Q: The target is a bacterial HicB-like antitoxin domain-containing protein, possibly just one domain of it: MKTLNDYMKMSYRMEIVEDKDEGGYVVSYPDLPGCITCGKTIEDAVVNAVDAKKAWIEAALEEGIEIHEPDNLEDYLQMSSTFLHC

The starting binder is a nanobody: QVQLQESGGGLVQAGGSLRLSCTTSGFDFEYSYMSWFRQAPGEEREFVGEIGSSDRTTRYADSVKGRFTISRDNAKNTFYLQMNSLKTEDTAVYYCARSLVAAGDLDSESLYSPWGQGTQVTVSS

This is the structural model for those sequences.
């Protein structure tokens, strides 16, 4: 059974969207449903999102909720490199 | 330093009303989701309700829907719990907390930090 530390080592993607209507930025994790936070600036929103990831995973482990695992970083980069030459 | 302080608790008769306040400092209150919890003697801490960045983003436990209302005043870094039609089963210590996740479907206390010190609400028959 994986621990909080095991999940925190995994590469979960963040999605950041500016809220033009209310102001600020919303950050979500596509692979952690309901793990959503916001902040006034991109920097604040990302800092809040890192805290939210840890809290969300702790809660899911405590409640016995399935925690979806992301694609590993190497697989993700291989998909991206089809279109990018960095 | 991040701080939360509840106030407004007390003794009230069943059917009565009470308004709690939670004054905050040390974080960006305007962009934080804030929650109320309560704990009766011998019971686990129970979610009461949550307010998002605007007064229109609220949710409530089924046991308090229609009787309790959460609101906020960003200019004062304060949010409120208006409790109406109080029942003896509403007797508890009430806590405010900052929600770490904007859409908290999970009940774990780890989703909230920091917590206030609590204010006692006692509803007599």
């Amino acid at each position: 059974m994986k621990t909080l530390n095991d999940y925190m080592k995994m590469s979960y993607r963040m999605e950041i969207v500016e809220d033009k209507d209310e102001g600020g930025y919303v950050v979500s994790y596509p692979d952690l449903p309901g793990c959503i936070t916001c902040g006034k600036t991109i920097e604040d929103a990302v800092v809040n999102a890192v805290d939210a990831k840890k809290a969300w995973i702790e809660a899911a482990l405590e409640e016995g909720i399935e925690i979806h695992e992301p694609d590993n970083l190497e697989d993700y980069l291989q998909m991206s490199s089809t279109f990018l030459h960095c | 330093q991040v701080q939360l302080q509840e106030s407004g608790g007390g003794l009230v008769q069943a059917g009565g009303s009470l308004r709690l306040s939670c004054t905050t400092s040390g974080f960006d209150f305007e962009y934080s989701y804030m929650s109320w919890f309560r704990q009766a003697p011998g019971e686990e801490r129970e979610f009461v309700g949550e307010i998002g960045s605007s007064d229109r983003t609220t949710r409530y436990a089924d046991s308090v829907k229609g009787r309790f209302t959460i609101s906020r005043d960003n200019a004062k870094n304060t949010f409120y719990l208006q409790m109406n039609s109080l029942k003896t089963e509403d007797t508890a210590v009430y806590y405010c907390a900052r929600s770490l996740v904007a859409a908290g479907d999970l009940d774990s206390e780890s989703l909230y930090s920091p917590w206030g010190q609590g204010t006692q609400v006692t509803v007599s028959s």

Where do they meet?

A: The nanobody's CDR3 loop lies against a helical stretch of the target from Ala52 to Glu63 and pairs with the target backbone at Ile36. CDR1 rests on a patch around target Gly23, Gly24 and Gly39. Numbering is sequential along each chain and follows no antibody scheme. All structures and binding effects here are computed predictions, not measurements.

Q: Does the first change, V101N, leave affinity intact?

A: No, predicted affinity drops. Val101 in CDR3 sits against target Cys35 and Ala52, while the Asn101 variant cannot be placed with confidence. A polar amide probably suits this nonpolar spot poorly. The starting design remains the parent sequence, the best so far and the basis for the next round.

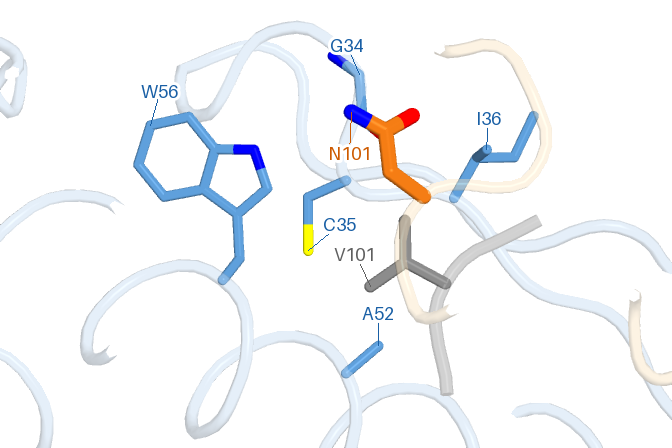
V101N, with the old side chain gray, the new one orange, and target residues including Cys35, Ala52 and Trp56 blue. Each close-up shows one of several predicted models, with close polar atoms joined by dashes; the text goes by what most predictions agree on, which may be fewer bonds.

Q: Is the S53R variant worth pursuing for binding?

A: Yes, it is predicted to bind far better. Ser53 in CDR2 has no steady partner. Arg53 forms a salt bridge with target Asp19, hydrogen-bonds to the target backbone at Glu22 and Gly23, and leans on Glu22 and Cys38. Its length and positive charge appear well matched to this acidic patch. S53R joins the parent sequence.

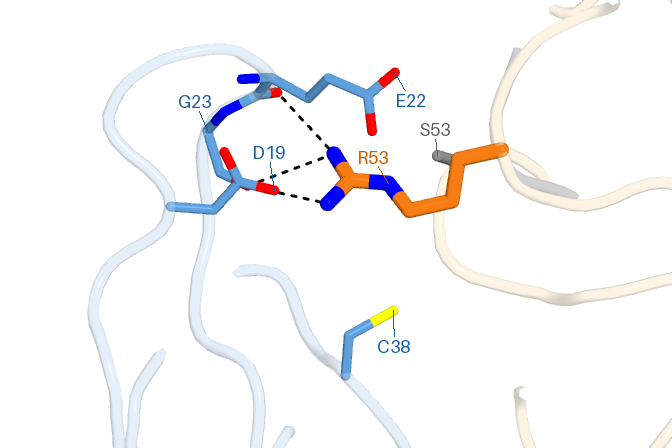
S53R beside target Asp19, Glu22, Gly23 and Cys38.

Q: How does binding shift, if at all, with R53Y?

A: It shifts downward in the prediction. Tyr53 still touches target Glu22 and Cys38, but a hydrogen bond replaces the salt bridge to Asp19, and the bonds to the backbone disappear. New contacts from binder Tyr33 and Arg56 apparently cannot compensate, so Arg53 stays.

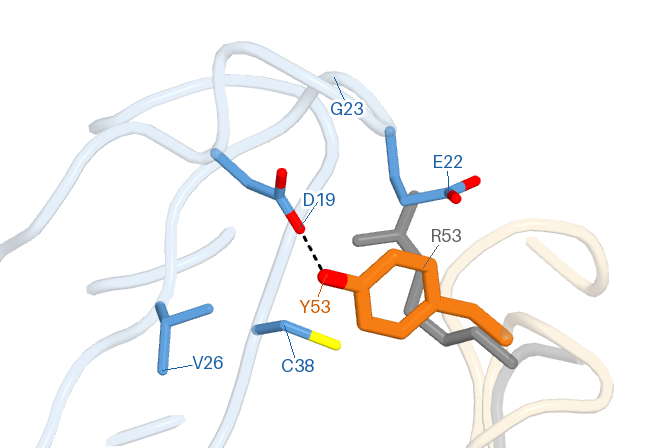
R53Y with target Asp19, Glu22, Gly23 and Cys38.

Q: Does affinity survive L100S intact?

A: No, it is predicted to fall. Leu100 in CDR3 rests on target Ala55, whereas serine only grazes Thr37, Ala52 and Ala55. A short polar side chain probably leaves this surface poorly covered. Leu100 stays.

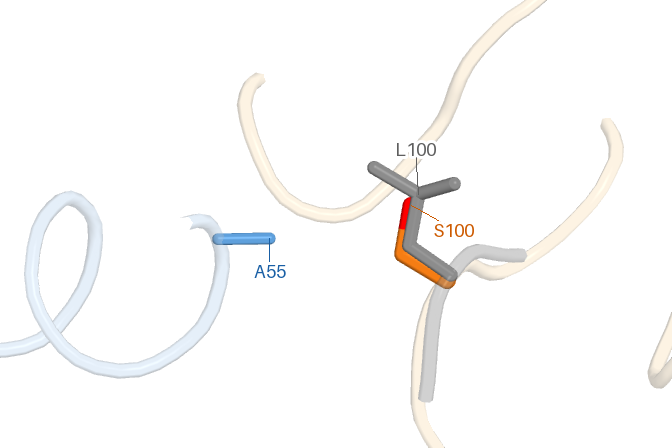
L100S next to target Ala55.

Q: Is Y31F worth pursuing?

A: Not for binding, which is predicted to be about the same. Either ring at this CDR1 position covers target Gly23, Gly24, Cys38, Gly39 and Lys40, so the hydroxyl seems dispensable. The parent sequence is unchanged.

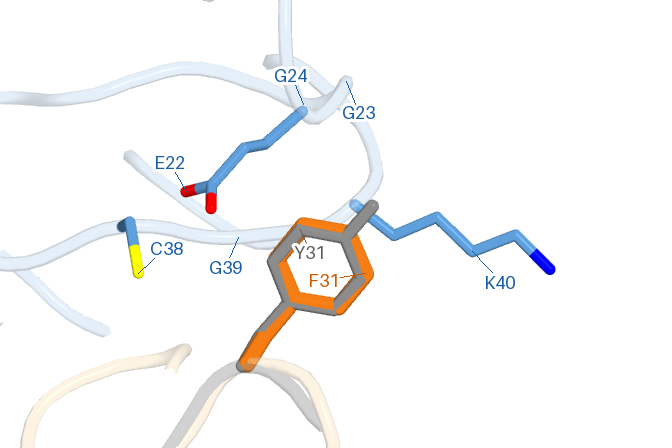
Y31F with target Gly23, Gly24, Cys38, Gly39 and Lys40.

Q: Can you tell me whether binding shifts with D107V?

A: It shows no real predicted shift. This CDR3 residue hydrogen-bonds to target Glu63 through its backbone, which valine can do as well as aspartate. The change is not kept.

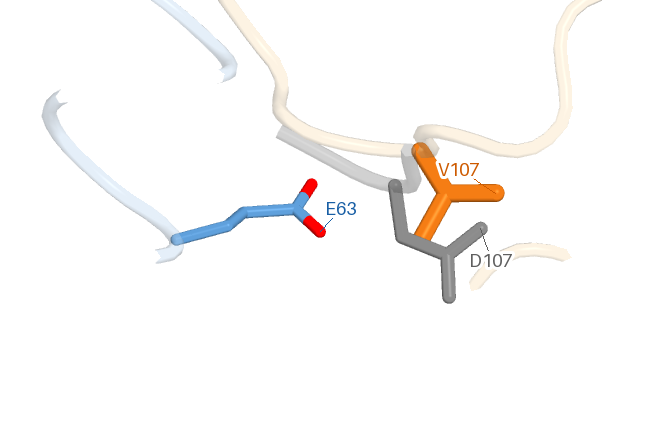
D107V beside target Glu63.

Q: Does S110Y leave affinity intact?

A: Yes, predicted affinity is about the same. Ser110 in CDR3 touches target Glu58, and tyrosine extends that contact to Ala59 and Glu62. Covering more of the helix brings no evident benefit, so Ser110 stays.

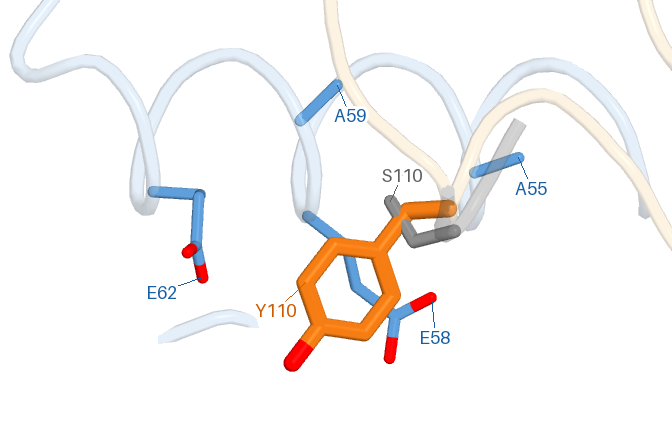
S110Y with target Ala55, Glu58, Ala59 and Glu62.

Q: Are Y31F and D107V worth pursuing together?

A: Not for binding, since the pair is predicted to match the parent sequence. Phe31 lies on a somewhat smaller patch, target Gly24, Gly39 and Lys40, and Val107 keeps the backbone bond to target Glu63. Neither change is adopted in this round.

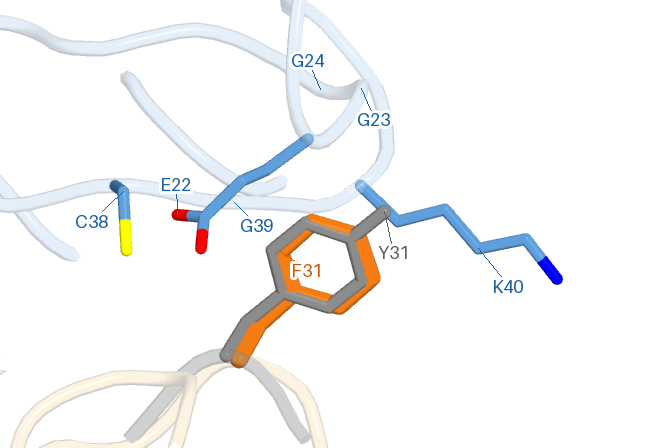
Y31F, from the pair with D107V, near target Gly24, Gly39 and Lys40.

Q: Which way does binding move, if at all, with Y31S?

A: Downward, by prediction. Ser31 hydrogen-bonds to the backbone of target Lys40 but gives up the ring's broad contact. Binder Asp28 and Arg53 gain salt bridges to target Lys40 and Glu22, respectively. Arg53 also loses its other contacts with Glu22, and binder Ser108 its backbone bond to target Glu63. Glycines leave backbone exposed for a flat ring to lie on, which may be why tyrosine and phenylalanine both outdo serine. The change is dropped.

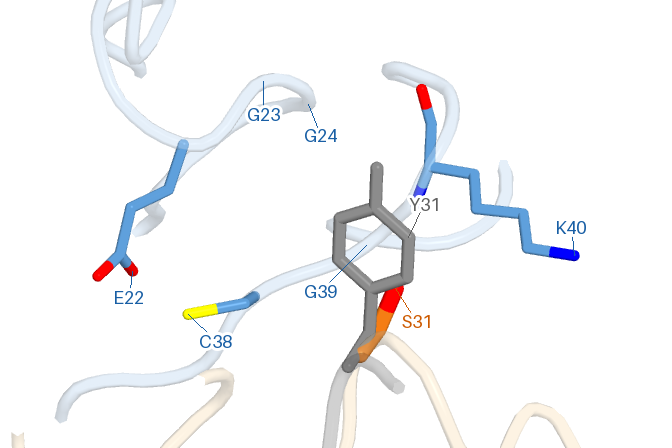
Y31S with target Gly23, Gly24, Cys38, Gly39 and Lys40.

Q: Does combining S54R and S108K leave affinity intact?

A: No, computed affinity drops. Ser54 in CDR2 only brushes target Glu22, while Arg54 forms a salt bridge with it. In CDR3, Lys108 trades serine's hydrogen bonds to target Glu62 and Glu63 for salt bridges. However, binder Arg53 stops resting against Glu22, and binder Leu106 loses target Ala59 and Glu63. The longer side chains may disturb their neighbors, but neither change can be blamed individually. Both serines stay.

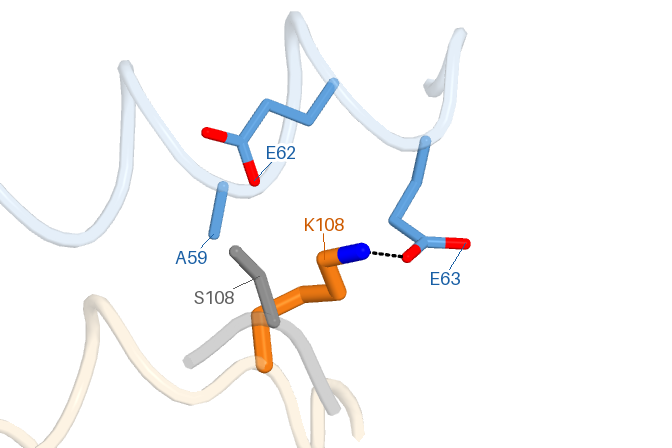
S108K beside target Ala59, Glu62 and Glu63.

Q: Is A102W worth taking further?

A: Not for binding, which is essentially unchanged in the prediction. Both residues at this CDR3 position make the backbone-to-backbone hydrogen bond with target Ile36, though tryptophan loses alanine's packing there. Binder Tyr33 gains contact with target Thr37 and Cys38, while binder Asp107 nears the like charge of target Glu63. These effects may cancel. Ala102 stays.

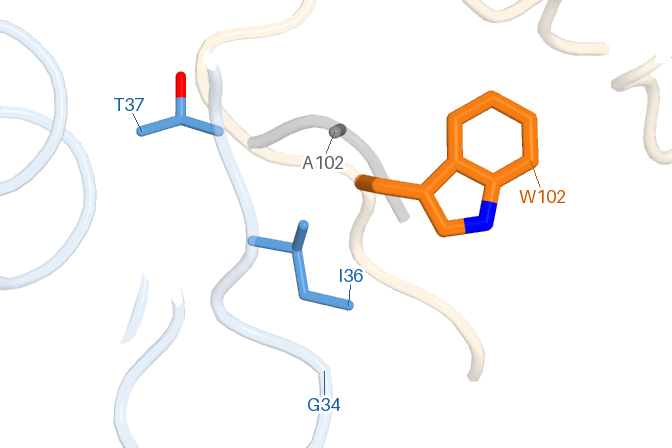
A102W with target Gly34, Ile36 and Thr37.

Q: How does binding respond, if at all, to Y31F with G104S?

A: It is predicted to improve. Phe31 keeps tyrosine's contacts except target Gly23. Gly104 in CDR3 only skims target Gly34, and Ser104 has no lasting contact, but binder Val101 now reaches target Trp56. Since Y31F alone makes no clear difference, G104S probably matters, by itself or with Phe31, perhaps by adjusting the loop's shape. Both changes enter the parent sequence.

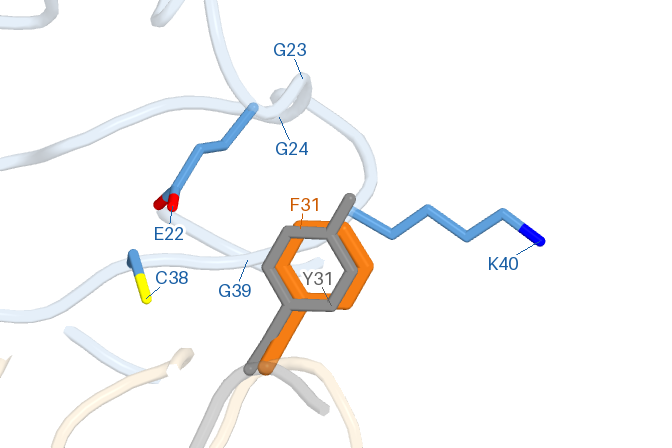
Y31F, from the pair with G104S, near target Gly24, Cys38, Gly39 and Lys40.

Q: Does A103F leave affinity where it is?

A: No, predicted affinity actually increases. Neither alanine nor phenylalanine at this CDR3 position touches the target consistently, so direct contacts do not explain the gain. Binder Tyr33 picks up target Thr37 and Cys38, but it also does so with A102W, without a net benefit. A103F is carried forward.

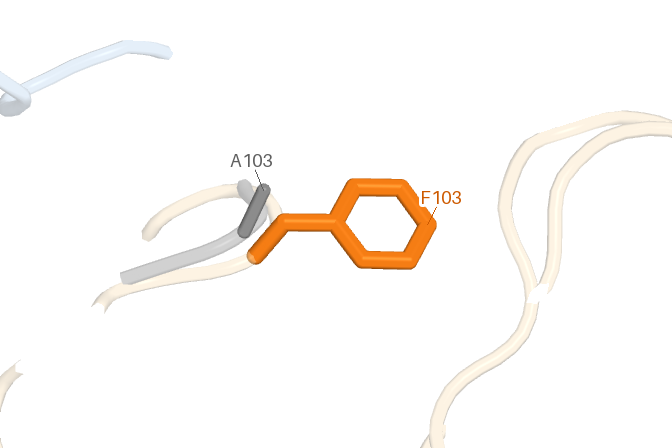
A103F, with no target residue close enough to be drawn.

Q: Is the D107S variant worth pursuing?

A: Not for binding, which is expected to stay about level. Ser107 keeps the backbone bond to target Glu63, adds another hydrogen bond to it and removes a negative charge from its vicinity. That looks favorable, and the contacts leave the lack of improvement unexplained. Asp107 stays.

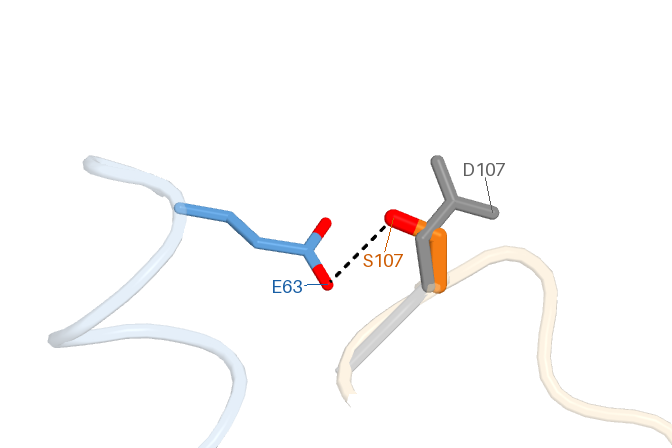
D107S next to target Glu63.

Q: What shift in binding, if any, comes with L100A and L111M?

A: A downward one is predicted. Ala100 gives up leucine's packing against target Ala55 for only glancing contacts. Met111, also in CDR3, keeps leucine's contacts with target Ala55 and Ala59 and adds Trp56. Lost bulk at position 100 would fit the L100S result, though this round does not separate the changes. Both leucines stay.

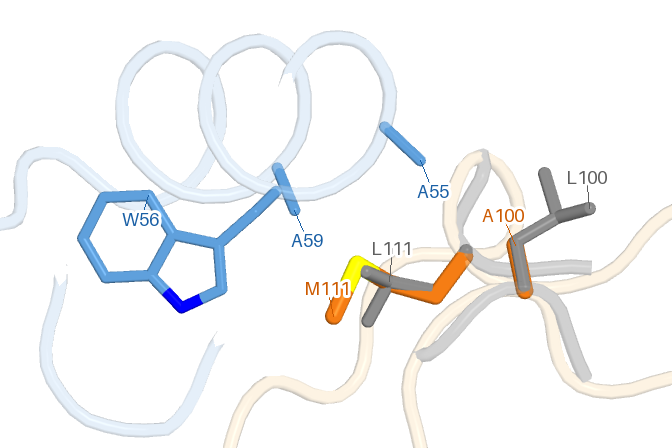
L111M and L100A with target Ala55, Trp56 and Ala59.

Q: Is affinity intact with R53S and S108P together?

A: No, predicted affinity falls sharply. Ser53 loses arginine's whole network with target Asp19, Glu22 and Gly23. Pro108 touches target Ala59 and Glu63 but, having neither a hydroxyl nor a backbone NH, loses the hydrogen bonds to Glu62 and Glu63. Binder Tyr33, Ser54 and Leu106 also lose contact with target Thr37, Glu22 and Trp56, respectively. The S53R round suggests that removing arginine accounts for much of the fall, though proline's share is unknown. Neither change is kept.

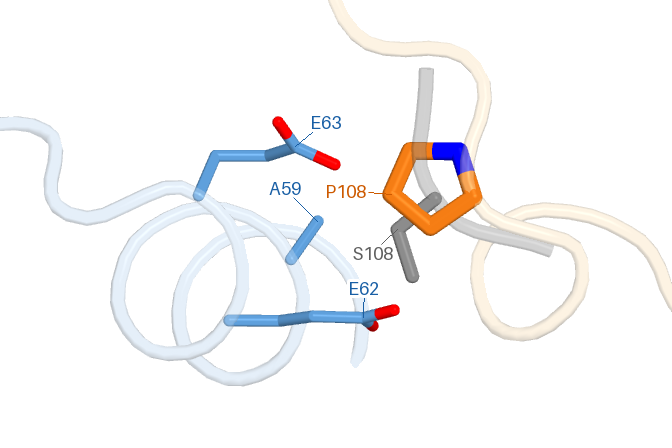
S108P beside target Ala59, Glu62 and Glu63.

Q: Which design comes out best overall?

A: The one carrying Y31F, S53R, A103F and G104S, which has a confidently modelled interface and is predicted to bind far better than the start: QVQLQESGGGLVQAGGSLRLSCTTSGFDFEFSYMSWFRQAPGEEREFVGEIGRSDRTTRYADSVKGRFTISRDNAKNTFYLQMNSLKTEDTAVYYCARSLVAFSDLDSESLYSPWGQGTQVTVSS

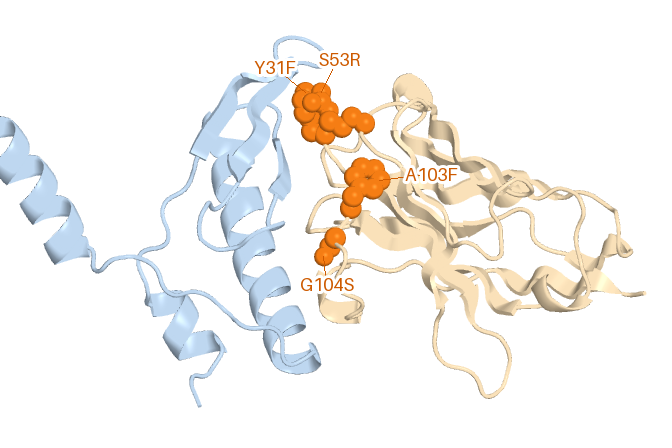
The final complex, with the target pale blue, the binder pale orange and the side chains that differ from the start as orange spheres.

Q: What does this target want from a binder?

A: The predictions most clearly favor arginine at binder position 53, reaching target Asp19 and the nearby backbone, along with an aromatic ring at 31 over the glycine-rich patch. In CDR3 they favor nonpolar Leu100 and Val101 against target Ala55, Ala52 and Cys35. Binder Leu106 and Leu111 also cover the helix, and Ser108 hydrogen-bonds to its glutamates, though no single change isolates their roles. Binder Phe103, and Ser104 alongside Phe31, appear to help indirectly.

Binder positions 102 and 107, which hydrogen-bond through the backbone, tolerate the replacements tried, as does 110. The predictions argue against serine at 31 or 100, asparagine at 101, and serine or tyrosine at 53. They also disfavor long positive side chains at 54 and 108 together, where new salt bridges come with a loss of existing packing.